# Nanobody design against POP5

The target is ribonuclease P/MRP protein subunit POP5 from Entomobryomorpha.

Target sequence: MVRLRHRYLVTEYSVTDGRDSEADNAAIRSSSVLEALTNSIRRLHGVHGVAVSKAGLLVKYINNSTQILFIRMRRSACSLVSSAIPFIRQVDGKSVTFRTIYTGATINHCNKFLVKYQRKILQEQYGSLKTDLQRQYFQRDLDKLKPYSVQLGST

Starting nanobody, numbered sequentially: EVQLVESGGGLVQPGGSLRLSCAASGRYFFLYGMGWFRQAPGKGRELVASIRMLGDTTYYPDSVEGRFTISRDNAKRMVYLQMNSLRAEDTAVYYCAASRGGGYYDDYDYWGQGTQVTVSS

Predicted starting complex, target first:
């Protein structure tokens, strides 16, 4: 049984410090990311690259609070799409960078990775705290946070 | 780490209102507690509002309680300070600050450049 297979890139964006800082920050939209990625693919791989990657290419989820998104593509286009991600420099008028932190075959694998990734970040921040009161308040807030997979699409 | 830029300061008459904004760049904004501080000429910085990373818990000193309201929008990486019933003693440079420890009174790690608020008739 031959089935169409996808890959998912778990990507993290950062709003770049610089001359473009604004008082009003707009949330980044999935359609705008897809447009920026398509333009990056065109610049790096030409119109052939866009044609090869077009089928199945989609920004699946975006959480602007955690600055994490999932990008889906066909397995055959994965290396082509992945190579274009670091060359995205702007989305919705914002100077941004993107980095891929995980490539998975399923959403479930990506969510499992994301829980571990976010836990690592939180543990590092907890370890940098100087007082027991800071740690108590931070831990209370952590207990209220839900895993990214539960909150995907929530704002 | 985050970078913070304040805006919305200006000249306002006593009894007036002003809304300050703080735009954050960088990563992990949702993990920081946020605060607004002010510094009048010849005085130390004082905390005037703080908000936990989930936005569920705020703190205000007695000097501004009931007049100032802090809020945040994590999807837009924004922090706001609504200042109502302004008085001459509210004149100061206002700073947005971020804390890795979730913010309250102590240890804010990142600071903006500040925005001037002047309350004068």
């Amino acid at each position: 049984m031959v089935r169409l297979r996808h890959r998912y890139l778990v990507t993290e964006y950062s709003v770049t410090d610089g001359r473009d800082s604004e008082a009003d920050n707009a949330a980044i939209r999935s359609s705008s990311v897809l447009e920026a990625l398509t333009n990056s693919i065109r610049r790096l791989h030409g119109v052939h690259g866009v044609a090869v990657s077009k089928a199945g290419l989609l920004v699946k989820y975006i959480n602007n609070s955690t600055q994490i998104l999932f990008i889906r593509m066909r397995r055959s286009a994965c290396s082509l799409v992945s190579s274009a991600i670091p060359f995205i420099r702007q989305v919705d008028g914002k100077s941004v960078t993107f980095r891929t932190i995980y490539t998975g075959a399923t959403i479930n694998h990506c969510n499992k990775f994301l829980v571990k990734y976010q836990r690592k970040i939180l543990q590092e921040q907890y370890g940098s705290l100087k007082t027991d009161l800071q740690r108590q308040y931070f831990q209370r807030d952590l207990d209220k946070l839900k895993p990214y997979s539960v909150q995907l699409g929530s704002t | 780490e985050v970078q913070l830029v304040e805006s919305g300061g200006g000249l306002v008459q006593p009894g007036g209102s002003l809304r300050l904004s703080c735009a954050a760049s960088g990563r992990y904004f949702f993990l920081y507690g946020m605060g607004w501080f002010r510094q009048a000429p010849g005085k130390g910085r004082e905390l005037v509002a703080s908000i936990r990373m989930l936005g569920d818990t705020t703190y205000y000193p007695d000097s501004v309680e009931g007049r100032f309201t802090i809020s945040r929008d994590n999807a837009k990486r924004m922090v706001y300070l609504q200042m109502n019933s302004l008085r001459a003693e509210d004149t100061a440079v206002y700073y947005c600050a971020a804390s890795r420890g979730g913010g309250y009174y102590d240890d804010y790690d990142y600071w903006g450049q500040g925005t001037q608020v002047t309350v004068s008739s």

The structures and binding effects described here may be plausible, but all are computed and none is measured.

## 1. R27N, Y32E and M53E

If R27N, Y32E and M53E are applied to the starting binder, predicted binding drops sharply. Beforehand, Arg27 in CDR1 forms a salt bridge with target Glu12, Tyr32 grazes target Gln125, and Met53 in CDR2 lies against target Asp141 and Leu145. The mutant has no reliable pose. Losing the salt bridge and placing an acid beside Asp141 could both hurt, but the swaps cannot be separated.

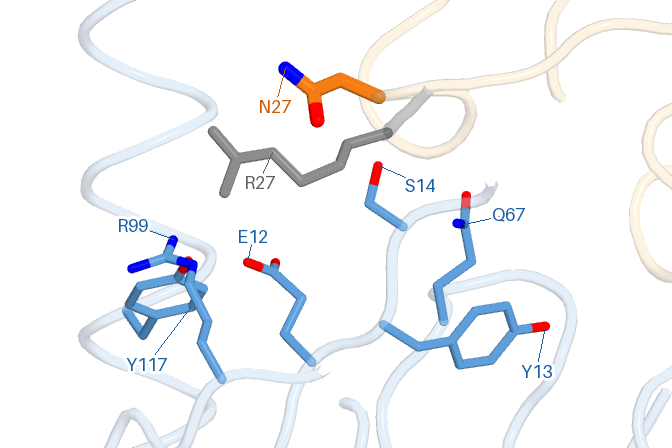
R27N laid onto the earlier pose near target Glu12, Ser14 and Arg99, with the old side chain gray, the new one orange and target residues blue. Dashes in these pictures mark polar contacts in a single prediction; the discussion ignores those that don't recur across predictions.

## 2. F29Y, D56N and G101T

Grafting F29Y, D56N and G101T onto the running best, still the starting design, greatly loosens its predicted grip. Binder Phe29 only brushes target Gln67, and Gly101 in CDR3 skims target Leu129, Gln134 and Phe138. The clearest casualty is Asp56's salt bridge to target Lys144, which neutral asparagine cannot form, though without a dependable pose the cause stays open.

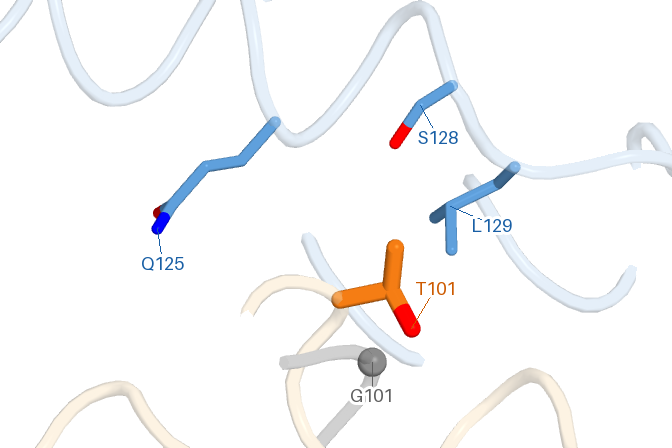
G101T with target Gln125, Ser128 and Leu129.

## 3. G101P

The G101P substitution strongly reduces predicted affinity, and no convincing complex emerges. Binder Gly101 hardly meets the target, so lost contacts explain little. Proline may restrict CDR3 in a way this version of the binder cannot accommodate.

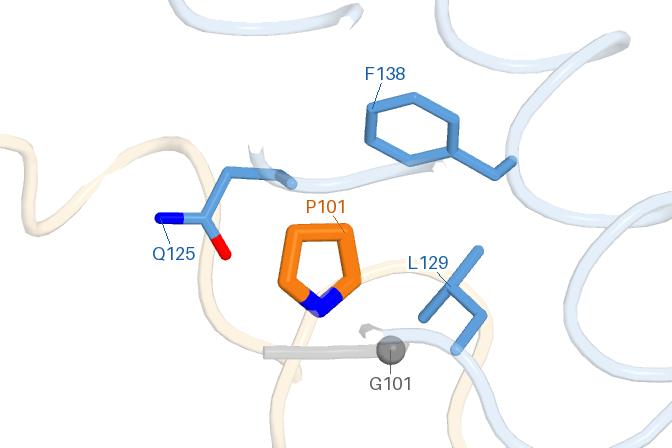
G101P with target Gln125, Leu129 and Phe138.

## 4. R27F

Swap in R27F and the nanobody is predicted to be a much weaker binder, with no settled pose. Arg27 rests on target Ser14 and pairs with target Glu12, both on a strand. Phenylalanine offers bulk without charge, so the result suggests that the salt bridge is worth having despite the like charge of target Arg99 nearby.

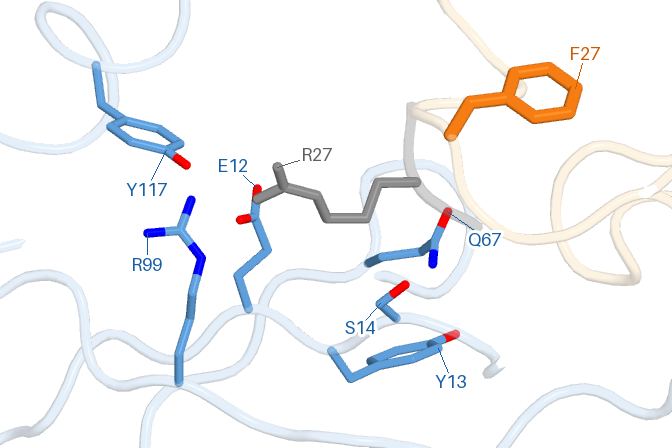
R27F laid onto the earlier pose near target Glu12, Ser14 and Arg99.

## 5. F29H and D107T

If F29H and D107T are applied, computed binding falls steeply and the pose becomes uncertain. Binder Phe29 and Asp107 make only glancing contact, with target Gln67 and Gln134 respectively, which does not account for the loss. Either might help shape its own loop.

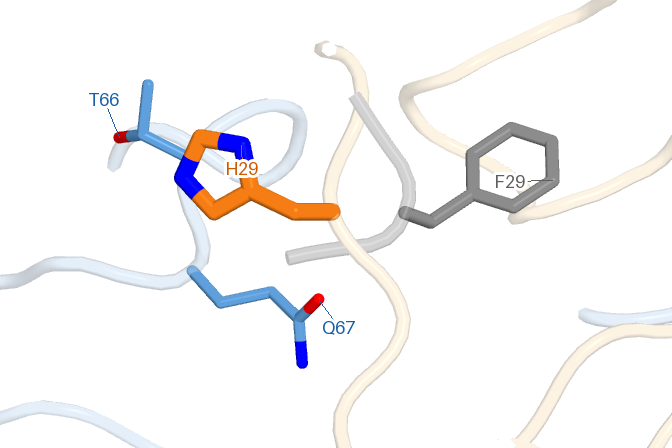
F29H laid onto the earlier pose beside target Thr66 and Gln67.

## 6. Y28R, M53H and G101P

Grafting Y28R, M53H and G101P onto the running best improves its predicted grip, and all three are carried forward. Like the tyrosine it replaces, Arg28 lies against target Ile121 and hydrogen-bonds to target Tyr117. It also turns a hydrogen bond with target Glu12 into a salt bridge and adds a backbone bond to target Gln67, though it sits near target Arg99.

His53 gives up methionine's contact with target Leu145 but hydrogen-bonds to target Asp141, a natural partner for a polar ring. Pro101 nestles against target Gln125 and Phe138. Elsewhere, binder Phe29 gains a backbone bond to Gln67, while binder Leu31 and Arg100 lose theirs to Gln125.

No single swap can take the credit. G101P alone was strongly unfavorable, so its effect appears to depend on the other swaps, or to be outweighed by them.

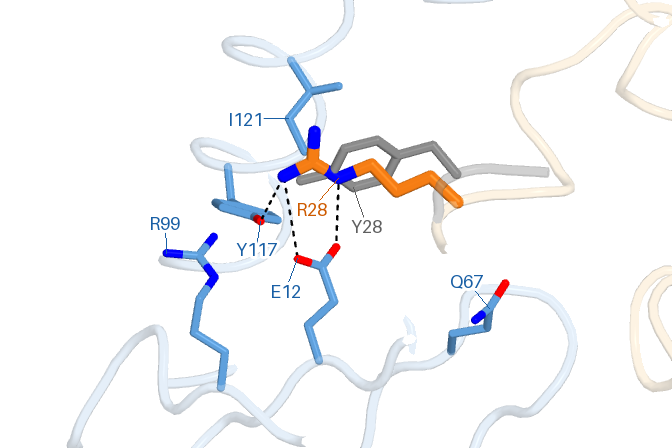
Y28R with target Glu12, Gln67, Arg99, Tyr117 and Ile121.

## 7. G26N and R28K

The G26N and R28K substitutions together cut predicted affinity severely, leaving no trustworthy pose. Binder Gly26 uses its backbone to bond with target Gln67 and the backbone of target Val15, an arrangement that a side chain might disturb. Lysine keeps Arg28's charge but is shorter, with fewer hydrogen-bond donors to share between target Glu12 and Tyr117. Either change could be responsible.

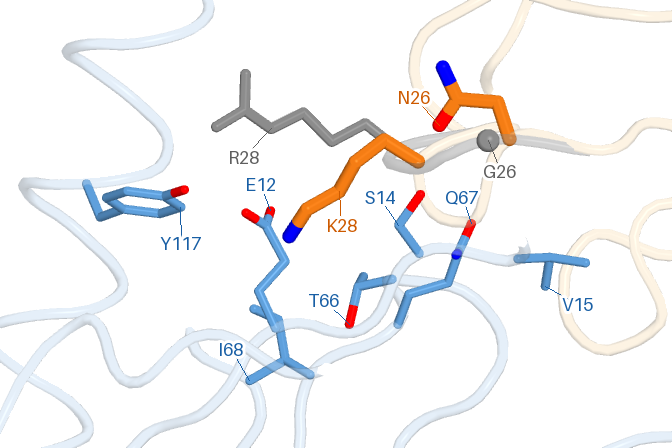
R28K and G26N laid onto the earlier pose near target Glu12, Val15, Gln67 and Tyr117.

## 8. F30Y

Swap in F30Y and the nanobody ends up a stronger binder in the model, becoming the running best. This CDR1 ring keeps its packing against target Thr66 and Leu145, and the added hydroxyl hydrogen-bonds to Gln118 on a target helix. As the swap comes alone, that extra bond is the likely source of the gain.

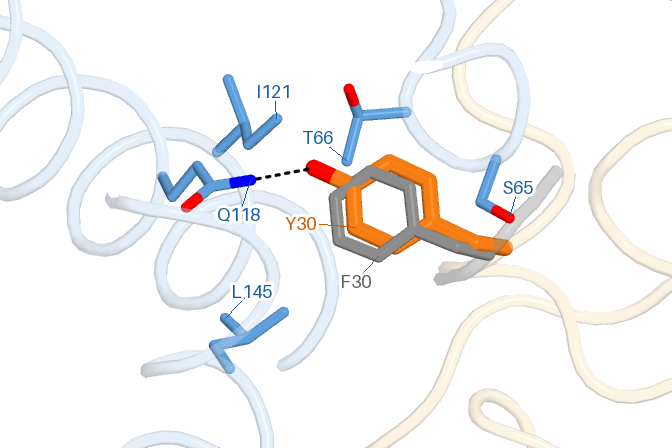
F30Y with target Thr66, Gln118 and Leu145.

## 9. Y30E

If Y30E is applied, binding is expected to go down sharply, and the model finds no secure pose. Glutamate could in principle accept a hydrogen bond from target Gln118, but it lacks the ring that covers target Thr66 and Leu145. Burying a charge there is probably costly too.

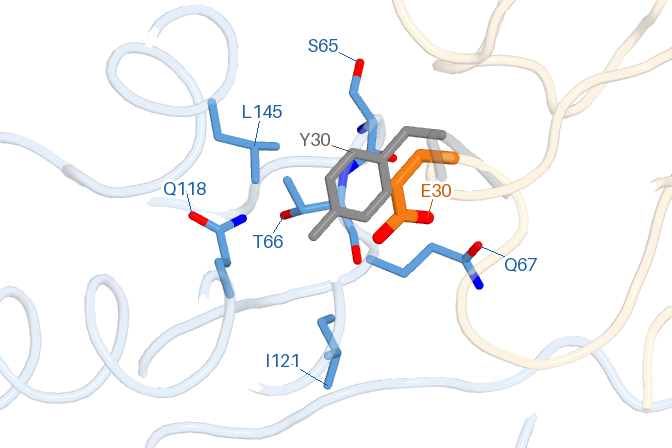
Y30E laid onto the earlier pose near target Thr66, Gln118 and Leu145.

## 10. G26Y and R27N

Grafting G26Y and R27N onto the running best loosens its predicted grip considerably. Tyr26 loses glycine's backbone bonds to target Val15 and Gln67 and finds no lasting contact. Asn27 picks up hydrogen bonds to those two residues but forfeits the salt bridge to target Glu12. In the framework, Ser25 leaves Val15, and Arg77 loses its bonds to target Tyr13 and Asn25. The new bonds seem poor compensation for this wider disruption.

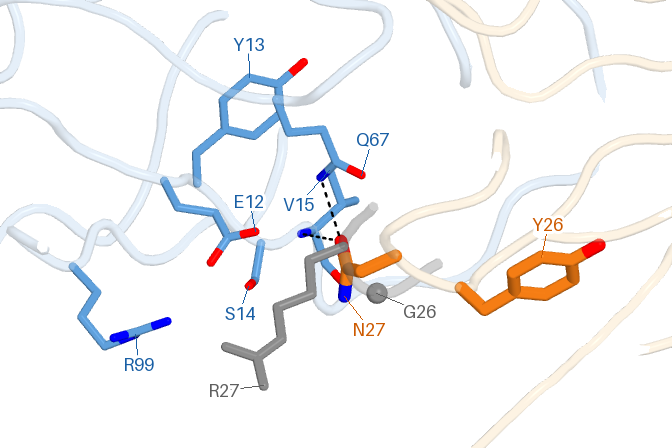
R27N and G26Y with target Glu12, Ser14, Val15 and Gln67.

## 11. P101F

The P101F substitution is roughly neutral for predicted affinity, and proline stays. Binder Pro101 now sits against target Gln125 and Tyr126, whereas phenylalanine contacts target Ser128. Binder His53 and Leu54 gain packing on target Phe138 and binder Leu31 regains its backbone bond to Gln125, but His53 lets go of target Asp141. The gains and losses apparently cancel.

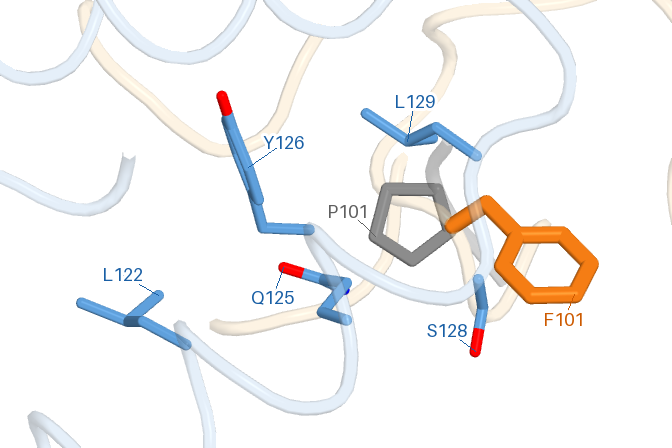
P101F with target Gln125, Tyr126 and Ser128.

## 12. R27Y and R52Q

Swap in R27Y and R52Q and the result is a far weaker binder by prediction. Tyr27 spreads across target Glu12, Tyr13, Ser14 and Arg99 and hydrogen-bonds to target Thr97, but cannot form a salt bridge. Gln52 in CDR2 loses arginine's salt bridge to target Asp141 and makes no persistent contact, while binder Leu54 slips off target Leu145. Broader packing does not appear to make up for two lost ion pairs, whose separate shares are unknown.

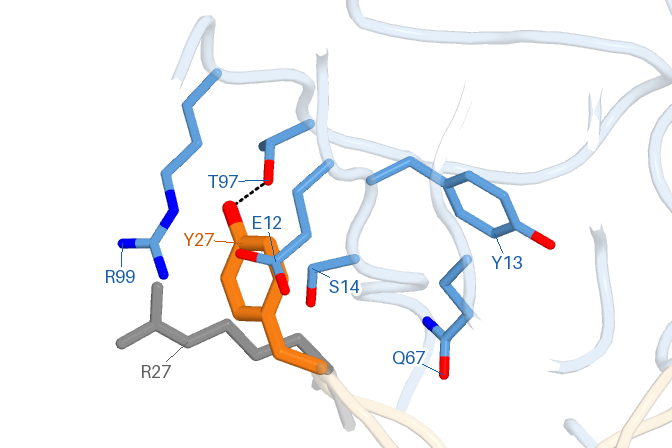
R27Y with target Glu12, Tyr13, Ser14, Thr97 and Arg99.

## 13. Y30K

If Y30K is applied, modelled binding goes down steeply, with no well-defined pose. Flexible lysine is a poor substitute for the flat ring against target Thr66 and Leu145. Since both charges fare badly at binder position 30, the site probably wants an uncharged aromatic.

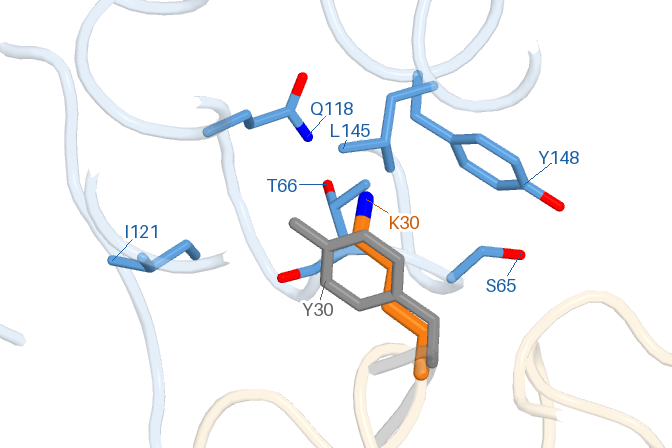
Y30K laid onto the earlier pose near target Thr66, Gln118, Leu145 and Tyr148.

## 14. Y30P

Grafting Y30P onto the running best greatly weakens its computed grip, again without a credible pose. Proline is uncharged, but it is probably too short to reproduce tyrosine's packing, cannot hydrogen-bond to target Gln118 through its side chain, and may distort CDR1.

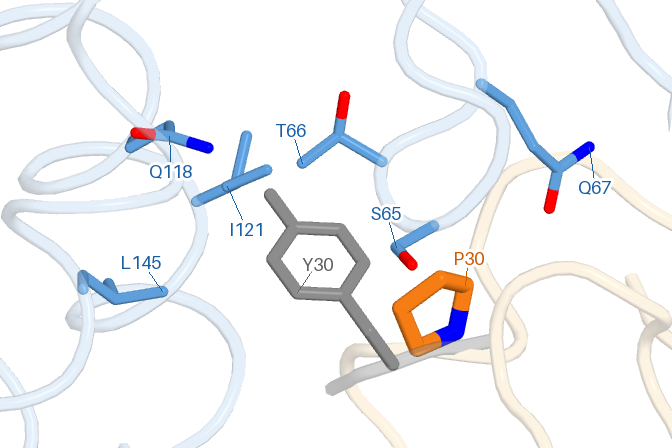
Y30P laid onto the earlier pose near target Thr66, Gln118 and Leu145.

## 15. R27D, F29T and R100A

The R27D, F29T and R100A substitutions markedly reduce predicted affinity, and the pose is unresolved. Binder position 27 would now present an acid to target Glu12, Thr29 replaces a ring that hardly engages the target, and Ala100 removes the side chain lying against target Gln125. The charge reversal is a reasonable suspect, but it is not isolated.

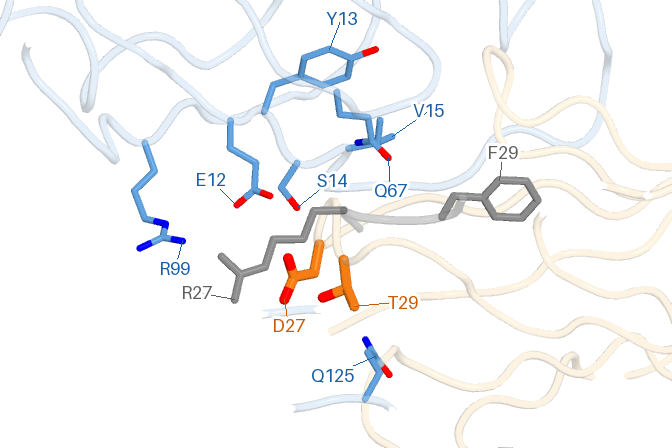
R27D and F29T laid onto the earlier pose near target Glu12, Ser14, Gln67 and Arg99.

## 16. G55D and D56E

Swap in G55D and D56E and the nanobody is predicted to be a stronger binder, so both join the running best. Gly55 has no stable contact, whereas Asp55 forms a salt bridge with target Arg140. Glu56 loses aspartate's bridge to target Lys144 and finds no regular partner. CDR2 thus trades one ion pair for another along the same helix. The new pair may also ease the repulsion between Arg140 and binder Arg52, though neither swap is tested alone.

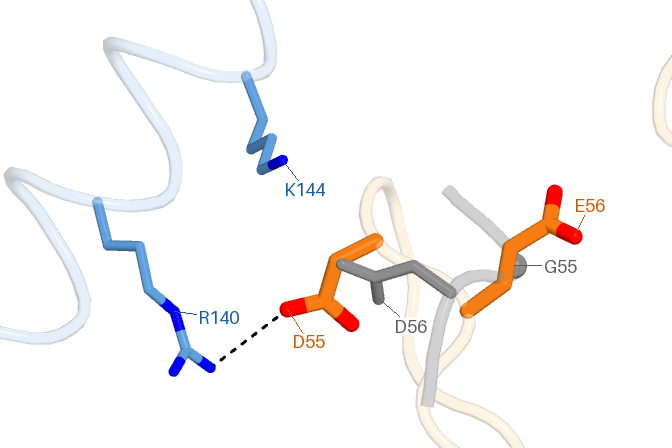
G55D and D56E with target Arg140 and Lys144, the old binder laid onto the new pose.

## 17. Y32F and D55T

If Y32F and D55T are applied, predicted binding falls a long way. Phe32 loses tyrosine's faint contact with target Gln125. Thr55 gives up the bridge to target Arg140 and merely skirts target Tyr137, Asp141 and Lys144. Binder Tyr30 and Leu54 both leave target Tyr148, and binder Leu31 shifts from target Ile121 to Leu122. This fits a useful role for Asp55, although the missing hydroxyl at position 32 may matter too.

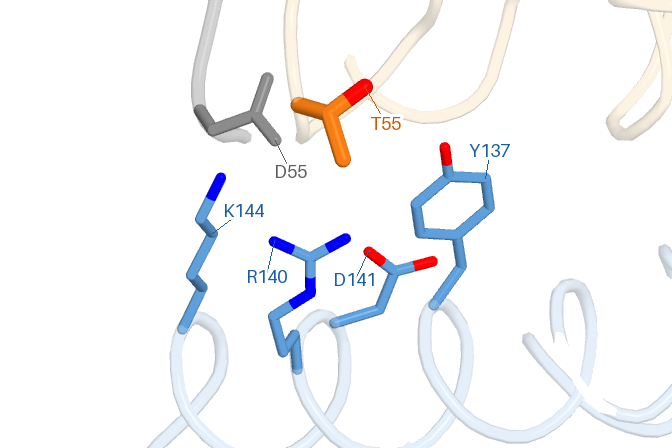
D55T with target Tyr137, Arg140, Asp141 and Lys144.

## The final design

The best design overall is mutant 16, carrying Y28R, F30Y, M53H, G55D, D56E and G101P. It is predicted to bind far better than the starting nanobody, with a confidently modelled interface.

Final sequence: EVQLVESGGGLVQPGGSLRLSCAASGRRFYLYGMGWFRQAPGKGRELVASIRHLDETTYYPDSVEGRFTISRDNAKRMVYLQMNSLRAEDTAVYYCAASRPGGYYDDYDYWGQGTQVTVSS

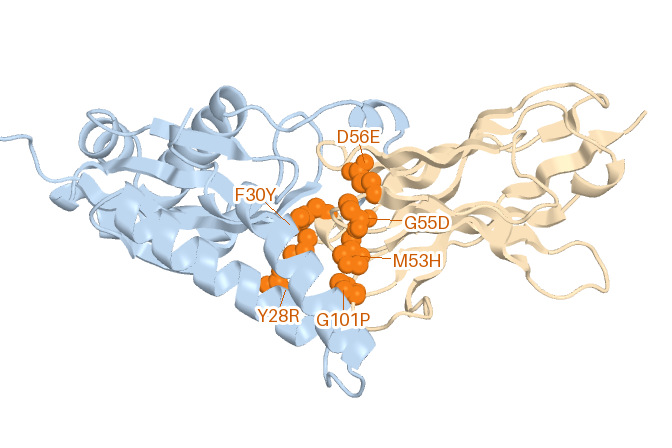
The final complex, with the target pale blue, the binder pale orange and side chains that differ from the start as orange spheres.

## What this target wants

In CDR1, the predictions favor arginines at binder positions 27 and 28, both paired with target Glu12, and glycine at 26, whose backbone bonds to target Val15 and Gln67. At 30 they favor tyrosine, whose ring ends up against target Ser65, Thr66 and Tyr148 while its hydroxyl reaches Gln118. Binder Leu31 adds hydrophobic contact with target Ile121, and framework Ser25 and Arg77 rest against target Val15.

In CDR2, they favor matching the charges on the target helix: binder Arg52 and His53 for Asp141, and binder Asp55 for Arg140. Binder Leu54 covers target Leu145 and Tyr148. In CDR3, proline and phenylalanine do about equally well at 101 once Arg28, Tyr30 and His53 are in place.

The clearest things to avoid, by these predictions, are a charge or proline at binder position 30 and the loss of arginine at 27. Every mutant that replaces Gly26 or Phe29 also fares badly, though always alongside other swaps, so those positions are best left alone on weaker evidence.